# Tuning a nanobody against a barstar domain protein

The starting design was a 119-residue nanobody that sat side-on against its target, a barstar (barnase inhibitor) domain-containing protein from Sphingomonadaceae.

Target sequence: MHIISLDAQNWKTASDFYDALLGRLGAPDWHGRNIAALVDSMIVGDINQVEFPLRVDVTGVNRTNEQARDAMLSAFVALTRYGAVARITRSEASLEIGDGVSP

Starting nanobody: QVQLQESGGGLVQAGGSLRLSCAASGFTYSNNADGWYRQAPGKEREFVAWIDIVGNAIYADSVKGRFTISRDNAKNTVYLQMNSLKPEDTAVYYCARLVITSDGDYKYWGQGTQVTVSS

The framework supplied much of the interface. With each chain numbered sequentially, binder Glu46 and Asp61 formed salt bridges to target Arg90 and Arg87, and binder Phe47 lay against target Leu73 and Ile88. CDR2 covered the target helix around Val77, while Lys107 in CDR3 paired with target Glu66 and Asp70. All structures and binding effects here are model predictions, and experiments might show otherwise.

## Round 1: D52T

Binder Asp52, in CDR2, rested against target Val77 and was changed to threonine. The variant was dropped, as it was predicted to bind far worse than the starting design. It had no reliable pose, perhaps because the loop needed the carboxylate or could not accommodate a β-branched residue.

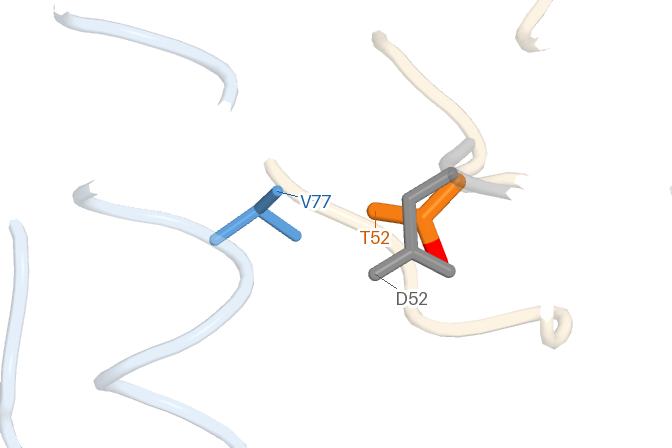
D52T laid onto the earlier pose near target Val77, with the old side chain gray, the new one orange and the target's residues blue. Here and below, any dashes link polar atoms that lie close in one sampled model; only those that persist from model to model count as bonds in the text.

## Round 2: I58F

Phenylalanine replaced CDR2's Ile58, which nestled among target Phe76, Val77, Ala86 and Ile88. Modelled binding fell far short of the incumbent's. No convincing placement emerged, and the rigid ring may have been too bulky for this hydrophobic patch.

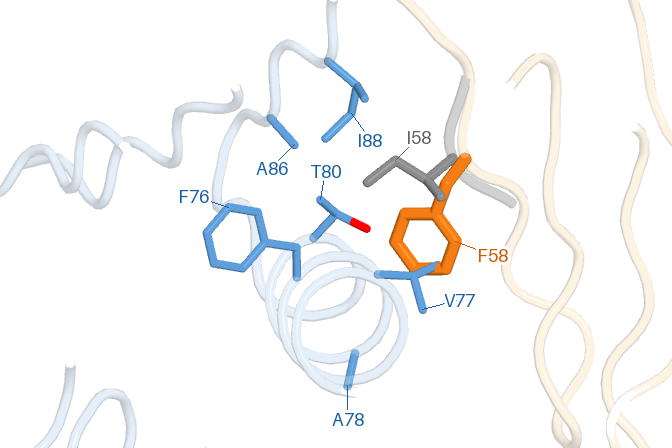
I58F laid onto the earlier pose, among target Phe76, Val77, Ala86 and Ile88.

## Round 3: D52I

Binder Asp52, beside target Val77, next became isoleucine. This produced looser predicted binding than the incumbent's, with an uncertain pose. Both replacements tried here removed the charge and added a β-branch, so either could have been responsible.

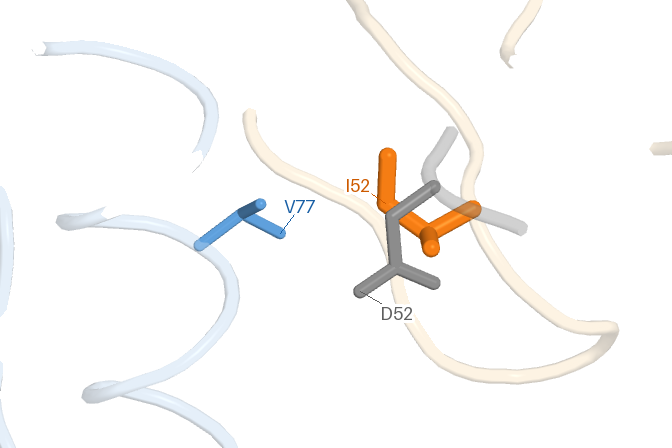
D52I laid onto the earlier pose beside target Val77.

## Round 4: I53D

Ile53 in CDR2, which had no consistent target contact, became aspartate. Compared with the incumbent, this binder showed a large gain in predicted affinity, and the change was carried forward.

Asp53 formed a salt bridge with target Arg81, and the nanobody shifted. Binder Glu44 and Arg45 gained bridges to target Arg69 and Glu66, respectively, while binder Phe47 left target Leu73 and binder Asp52 left target Val77. The new charge pair probably anchored an orientation that also matched charges at the helix's other end.

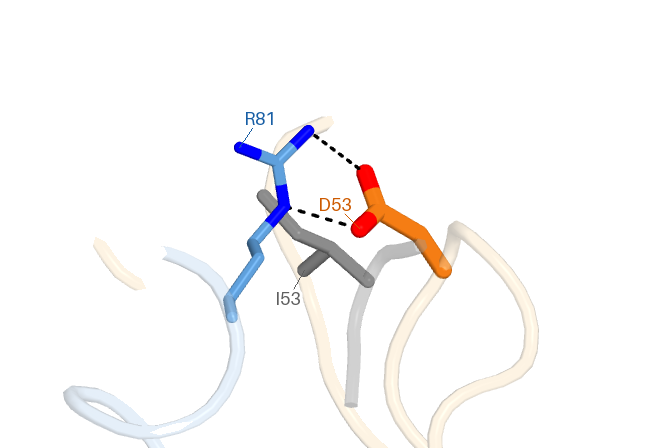
I53D and target Arg81, with the old binder laid onto the new pose.

## Round 5: D53W

Binder Asp53, now paired with target Arg81, was changed to tryptophan. The prediction classed this mutant as strongly affinity-reducing against the incumbent. It could not be placed with confidence, plausibly because a large neutral ring offered no substitute for the charge pair.

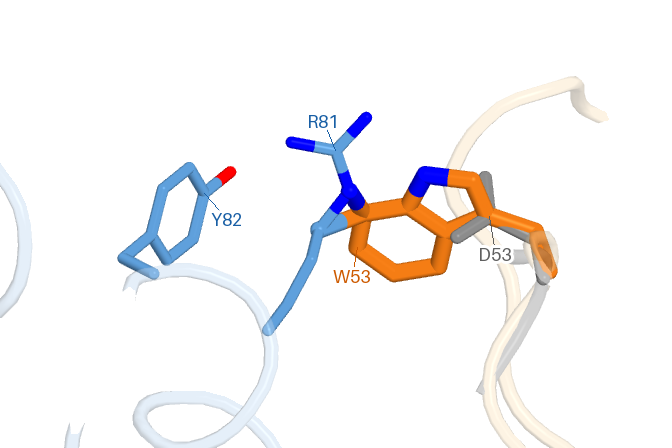
D53W beside target Arg81 and Tyr82.

## Round 6: D53V

Valine was then tried in place of binder Asp53, the partner of target Arg81. This variant was set aside, with far worse computed binding than the incumbent. Val53 made no lasting contact, the pose moved, and the framework bridges to target Arg69 and Glu66 disappeared. That supported the idea that the aspartate held the wider arrangement together.

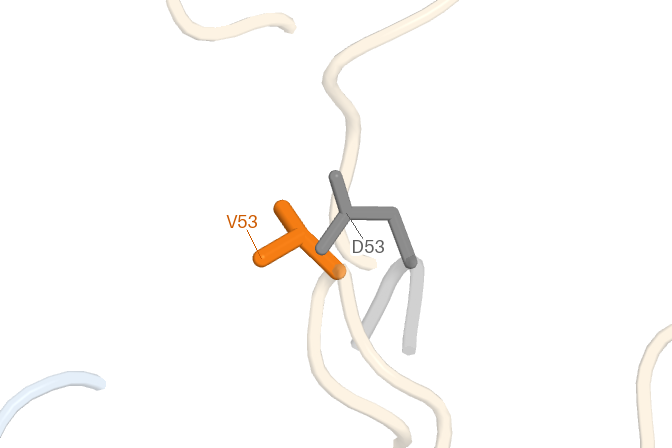
D53V with the old binder laid onto the new pose and no target residue near enough to draw.

## Round 7: N56D

Asn56 in CDR2, which only grazed target Thr80 and Arg81, became aspartate. The variant underperformed the incumbent in predicted binding. Asp56 did form a salt bridge with target Arg81, but the nanobody shifted and lost its framework bridges to target Arg69 and Glu66. A second acid may have drawn the binder into a less favorable orientation around the same arginine.

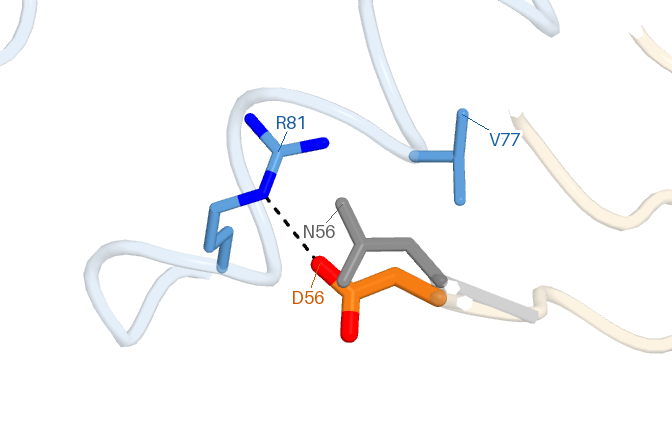
N56D near target Val77 and Arg81, with the old binder laid onto the new pose.

## Round 8: I100F

Ile100 in CDR3 leaned on target Ile35 and was changed to phenylalanine. Relative to the incumbent, this produced looser modelled binding. The ring kept that contact and reached target Ala78, but binder Asp61 lost its backbone hydrogen bond with target Ile88. The added bulk possibly eased the framework away from the target strand.

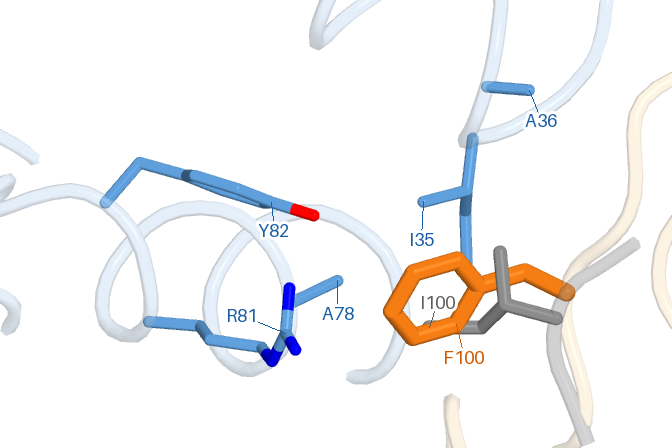
I100F with target Ile35, Ala36, Ala78, Arg81 and Tyr82.

## Round 9: W50H

Histidine replaced CDR2's Trp50, which lay against target Val77. In comparison to the incumbent, the binder showed a large gain in computed affinity, so W50H was carried forward alongside I53D.

His50 still touched target Val77. Binder Glu44 gave up its bridge to target Arg69 and met target Asn62, while binder Arg45 gained a backbone hydrogen bond to target Arg69. The smaller ring may have let the framework seat better, though these modest differences hardly explained so large an effect.

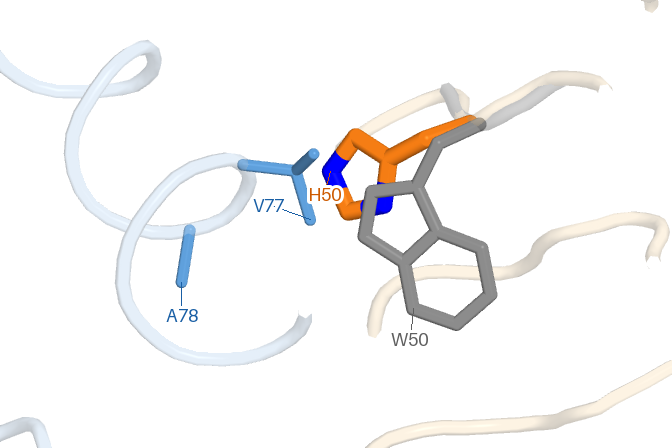
W50H beside target Val77 and Ala78.

## Round 10: I58T

Binder Ile58, by now resting on target Thr80, became threonine. This mutant was predicted to be strongly affinity-reducing relative to the new incumbent, and its pose was unresolved. Threonine kept the branching but was smaller and more polar, suggesting that nonpolar surface mattered here as well as shape.

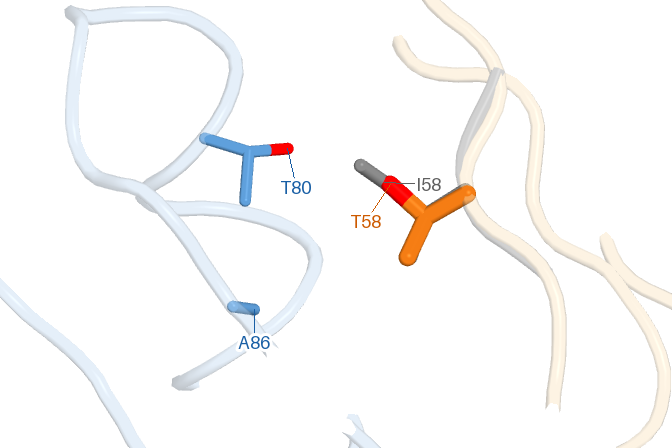
I58T laid onto the earlier pose near target Thr80 and Ala86.

## Round 11: K107R

Lys107 in CDR3, which formed a salt bridge with target Asp70 and a hydrogen bond with target Ser74, became arginine. The variant was dropped for worse predicted binding than the incumbent's. Only the hydrogen bond survived. Although the charge was conserved, the broad guanidinium group apparently fitted less well than lysine's compact tip.

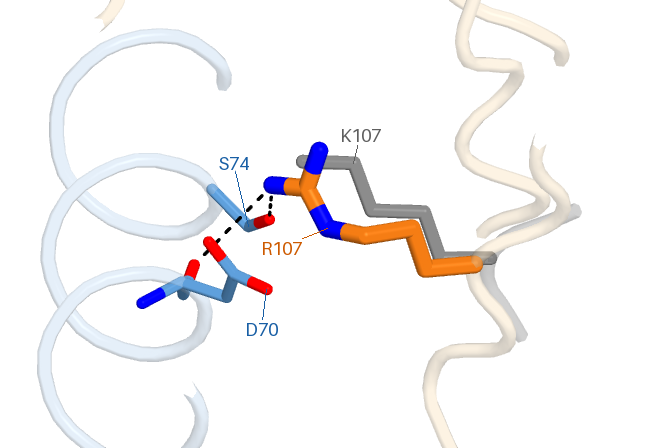
K107R with target Asp70 and Ser74.

## Round 12: L98D

Aspartate replaced Leu98 in CDR3, which sat against target Ile35 and Ser74. Computed binding trailed the incumbent's by a wide margin, and no dependable pose was found. The change likely removed hydrophobic packing and put a charge where shedding water would be costly.

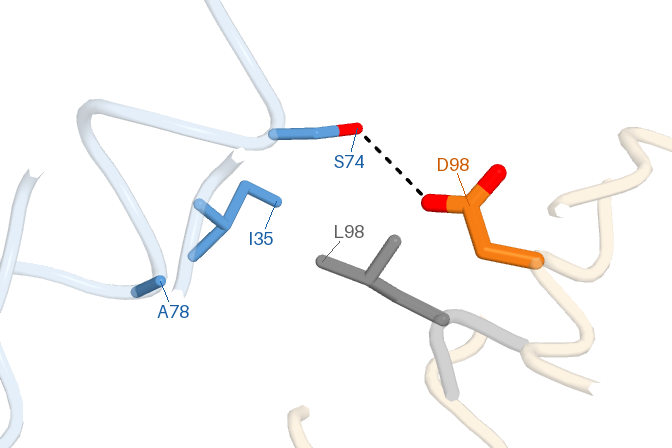
L98D among target Ile35, Ser74 and Ala78.

## Round 13: K107H

Binder Lys107, the partner of target Asp70 and Ser74, was next changed to histidine. This gave looser predicted binding than the incumbent's. His107 held on to the serine but lost the aspartate, and a new bridge from binder Arg45 to target Asp70 did not make up the difference. As with arginine, the likely problem was a failure to engage both partners.

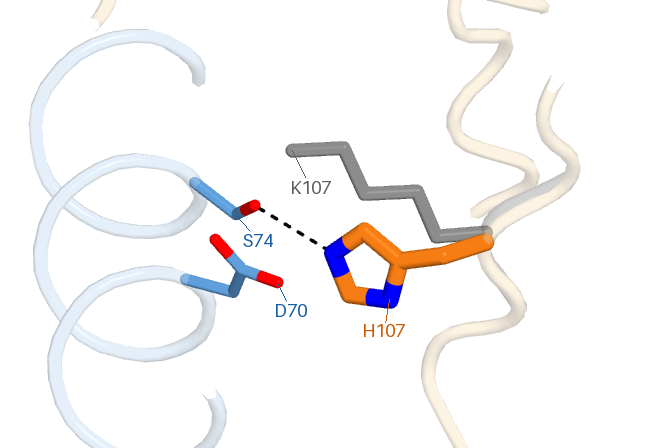
K107H with target Asp70 and Ser74.

## Round 14: I58M

Methionine replaced binder Ile58, which touched target Thr80. Against the incumbent, this binder showed a loss of modelled affinity. Met58 reached target Val77, Ala86 and Ile88, but binder Arg45 lost its backbone hydrogen bond to target Arg69. Taken with phenylalanine and threonine, this suggested a preference for isoleucine's compact, nonpolar shape.

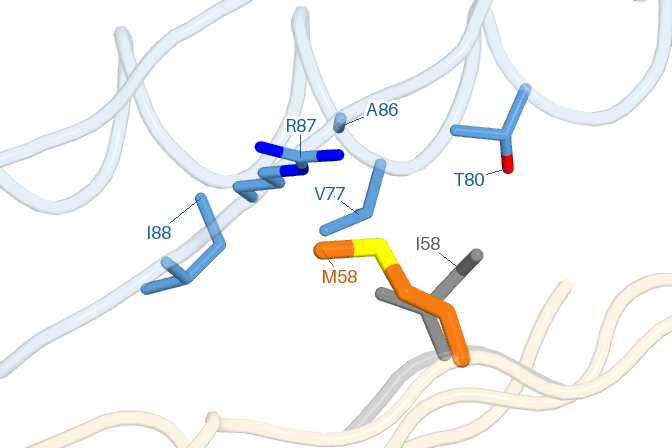
I58M among target Val77, Thr80, Ala86, Arg87 and Ile88.

## Round 15: D105N

Asp105 in CDR3, which touched target Asn34 and Ile35 and hydrogen-bonded to the latter's backbone, became asparagine. The prediction classed the change as strongly affinity-reducing against the incumbent. Asn105 had no stable contact, the pose shifted, and binder Arg45 lost its bridge to target Glu66. Target Ile35 lay at the start of a helix, where exposed backbone amides would probably favor a carboxylate over a neutral group.

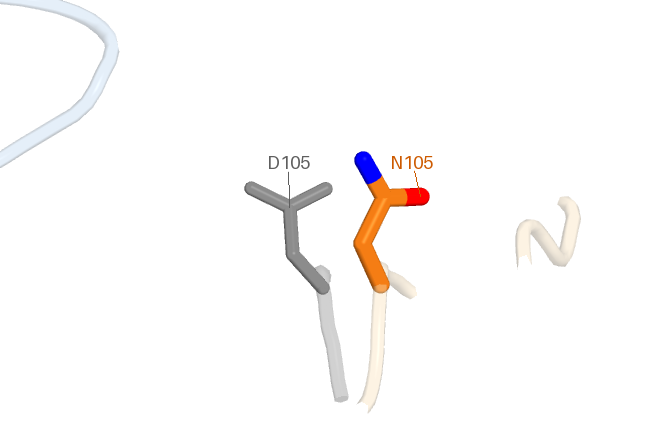
D105N with the old binder laid onto the new pose and no target residue near enough to draw.

## Round 16: D53P

Binder Asp53, lying against target Arg81 and paired with its charge, became proline. The variant was discarded, being expected to bind far worse than the incumbent. Pro53 made no persistent contact, and the shifted framework lost the bridge from its Arg45 to target Glu66. Proline may have strained the loop, but the missing charge was what it shared with isoleucine, tryptophan and valine.

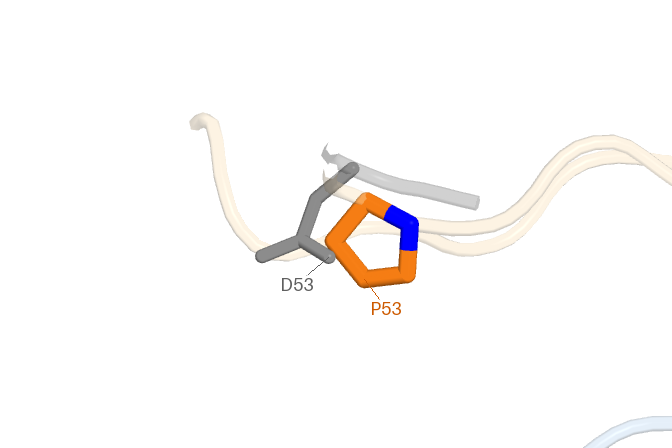
D53P with the old binder laid onto the new pose and no target residue within drawing range.

## Round 17: D105L

Leucine replaced binder Asp105 beside target Asn34 and Ile35. Predicted binding fell far below the incumbent's, with no trustworthy placement. Leucine could not accept a hydrogen bond from the target backbone, so this result, like asparagine's, pointed to a need for the carboxylate.

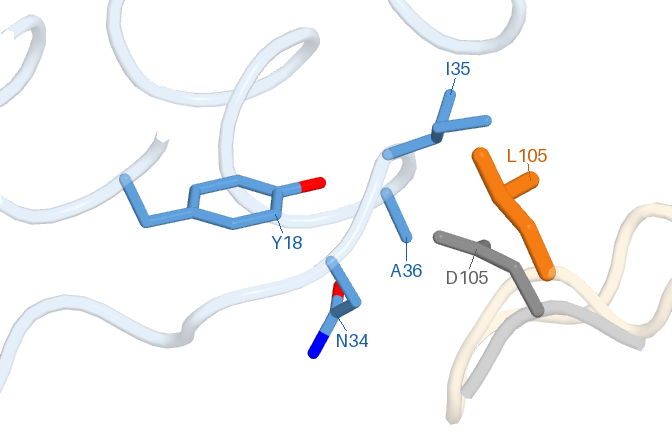
D105L laid onto the earlier pose near target Tyr18, Asn34, Ile35 and Ala36.

## Round 18: S102D

Ser102 in CDR3, which just brushed target Asn34 and Ala36, became aspartate. This produced roughly equivalent predicted binding, and the incumbent stayed. Asp102 made the same glancing contacts, probably remaining exposed enough to water for its charge to matter little.

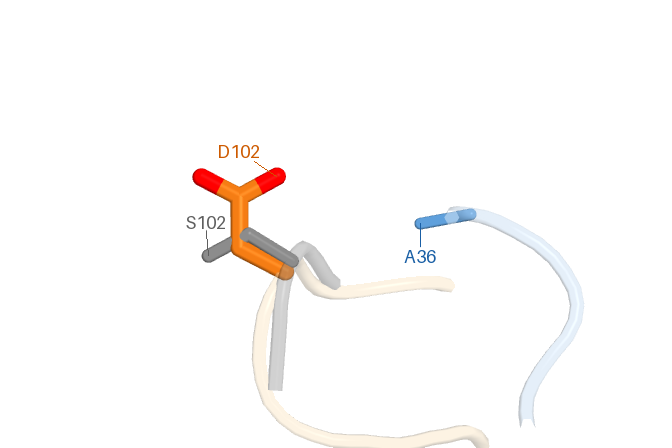
S102D beside target Ala36.

## The design carrying I53D and W50H

The best design overall came from round 9 and carried I53D and W50H. It was predicted to bind far better than the start, with a confidently modelled interface.

Final nanobody: QVQLQESGGGLVQAGGSLRLSCAASGFTYSNNADGWYRQAPGKEREFVAHIDDVGNAIYADSVKGRFTISRDNAKNTVYLQMNSLKPEDTAVYYCARLVITSDGDYKYWGQGTQVTVSS

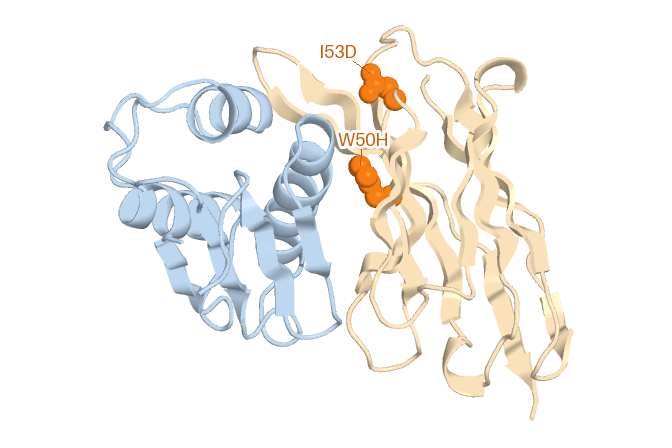
The whole final complex, with the target pale blue, the binder pale orange and the side chains changed by I53D and W50H as orange spheres.

## What this target wants from a binder

The predictions favored matching charges along the target helix: binder Asp53 for target Arg81, binder Lys107 for target Asp70, and binder Arg45 for target Glu66. On one flank, binder Asp105 met the backbone of target Ile35. On the other, framework Glu44, Glu46 and Asp61 engaged target Arg90 and Arg87, although no framework position was varied.

Between these polar anchors, the predictions preferred histidine to tryptophan at binder position 50, over target Val77, and favored aliphatic side chains at binder Ile58, Leu98 and Ile100. They disfavored neutral residues at binder positions 53 and 105, neutral β-branched ones at 52, added acids at 56 or 98, phenylalanine at 100, and every replacement tried at 58 and 107. Above all, they argued against gaining a local contact at the expense of the framework's polar contacts across the interface.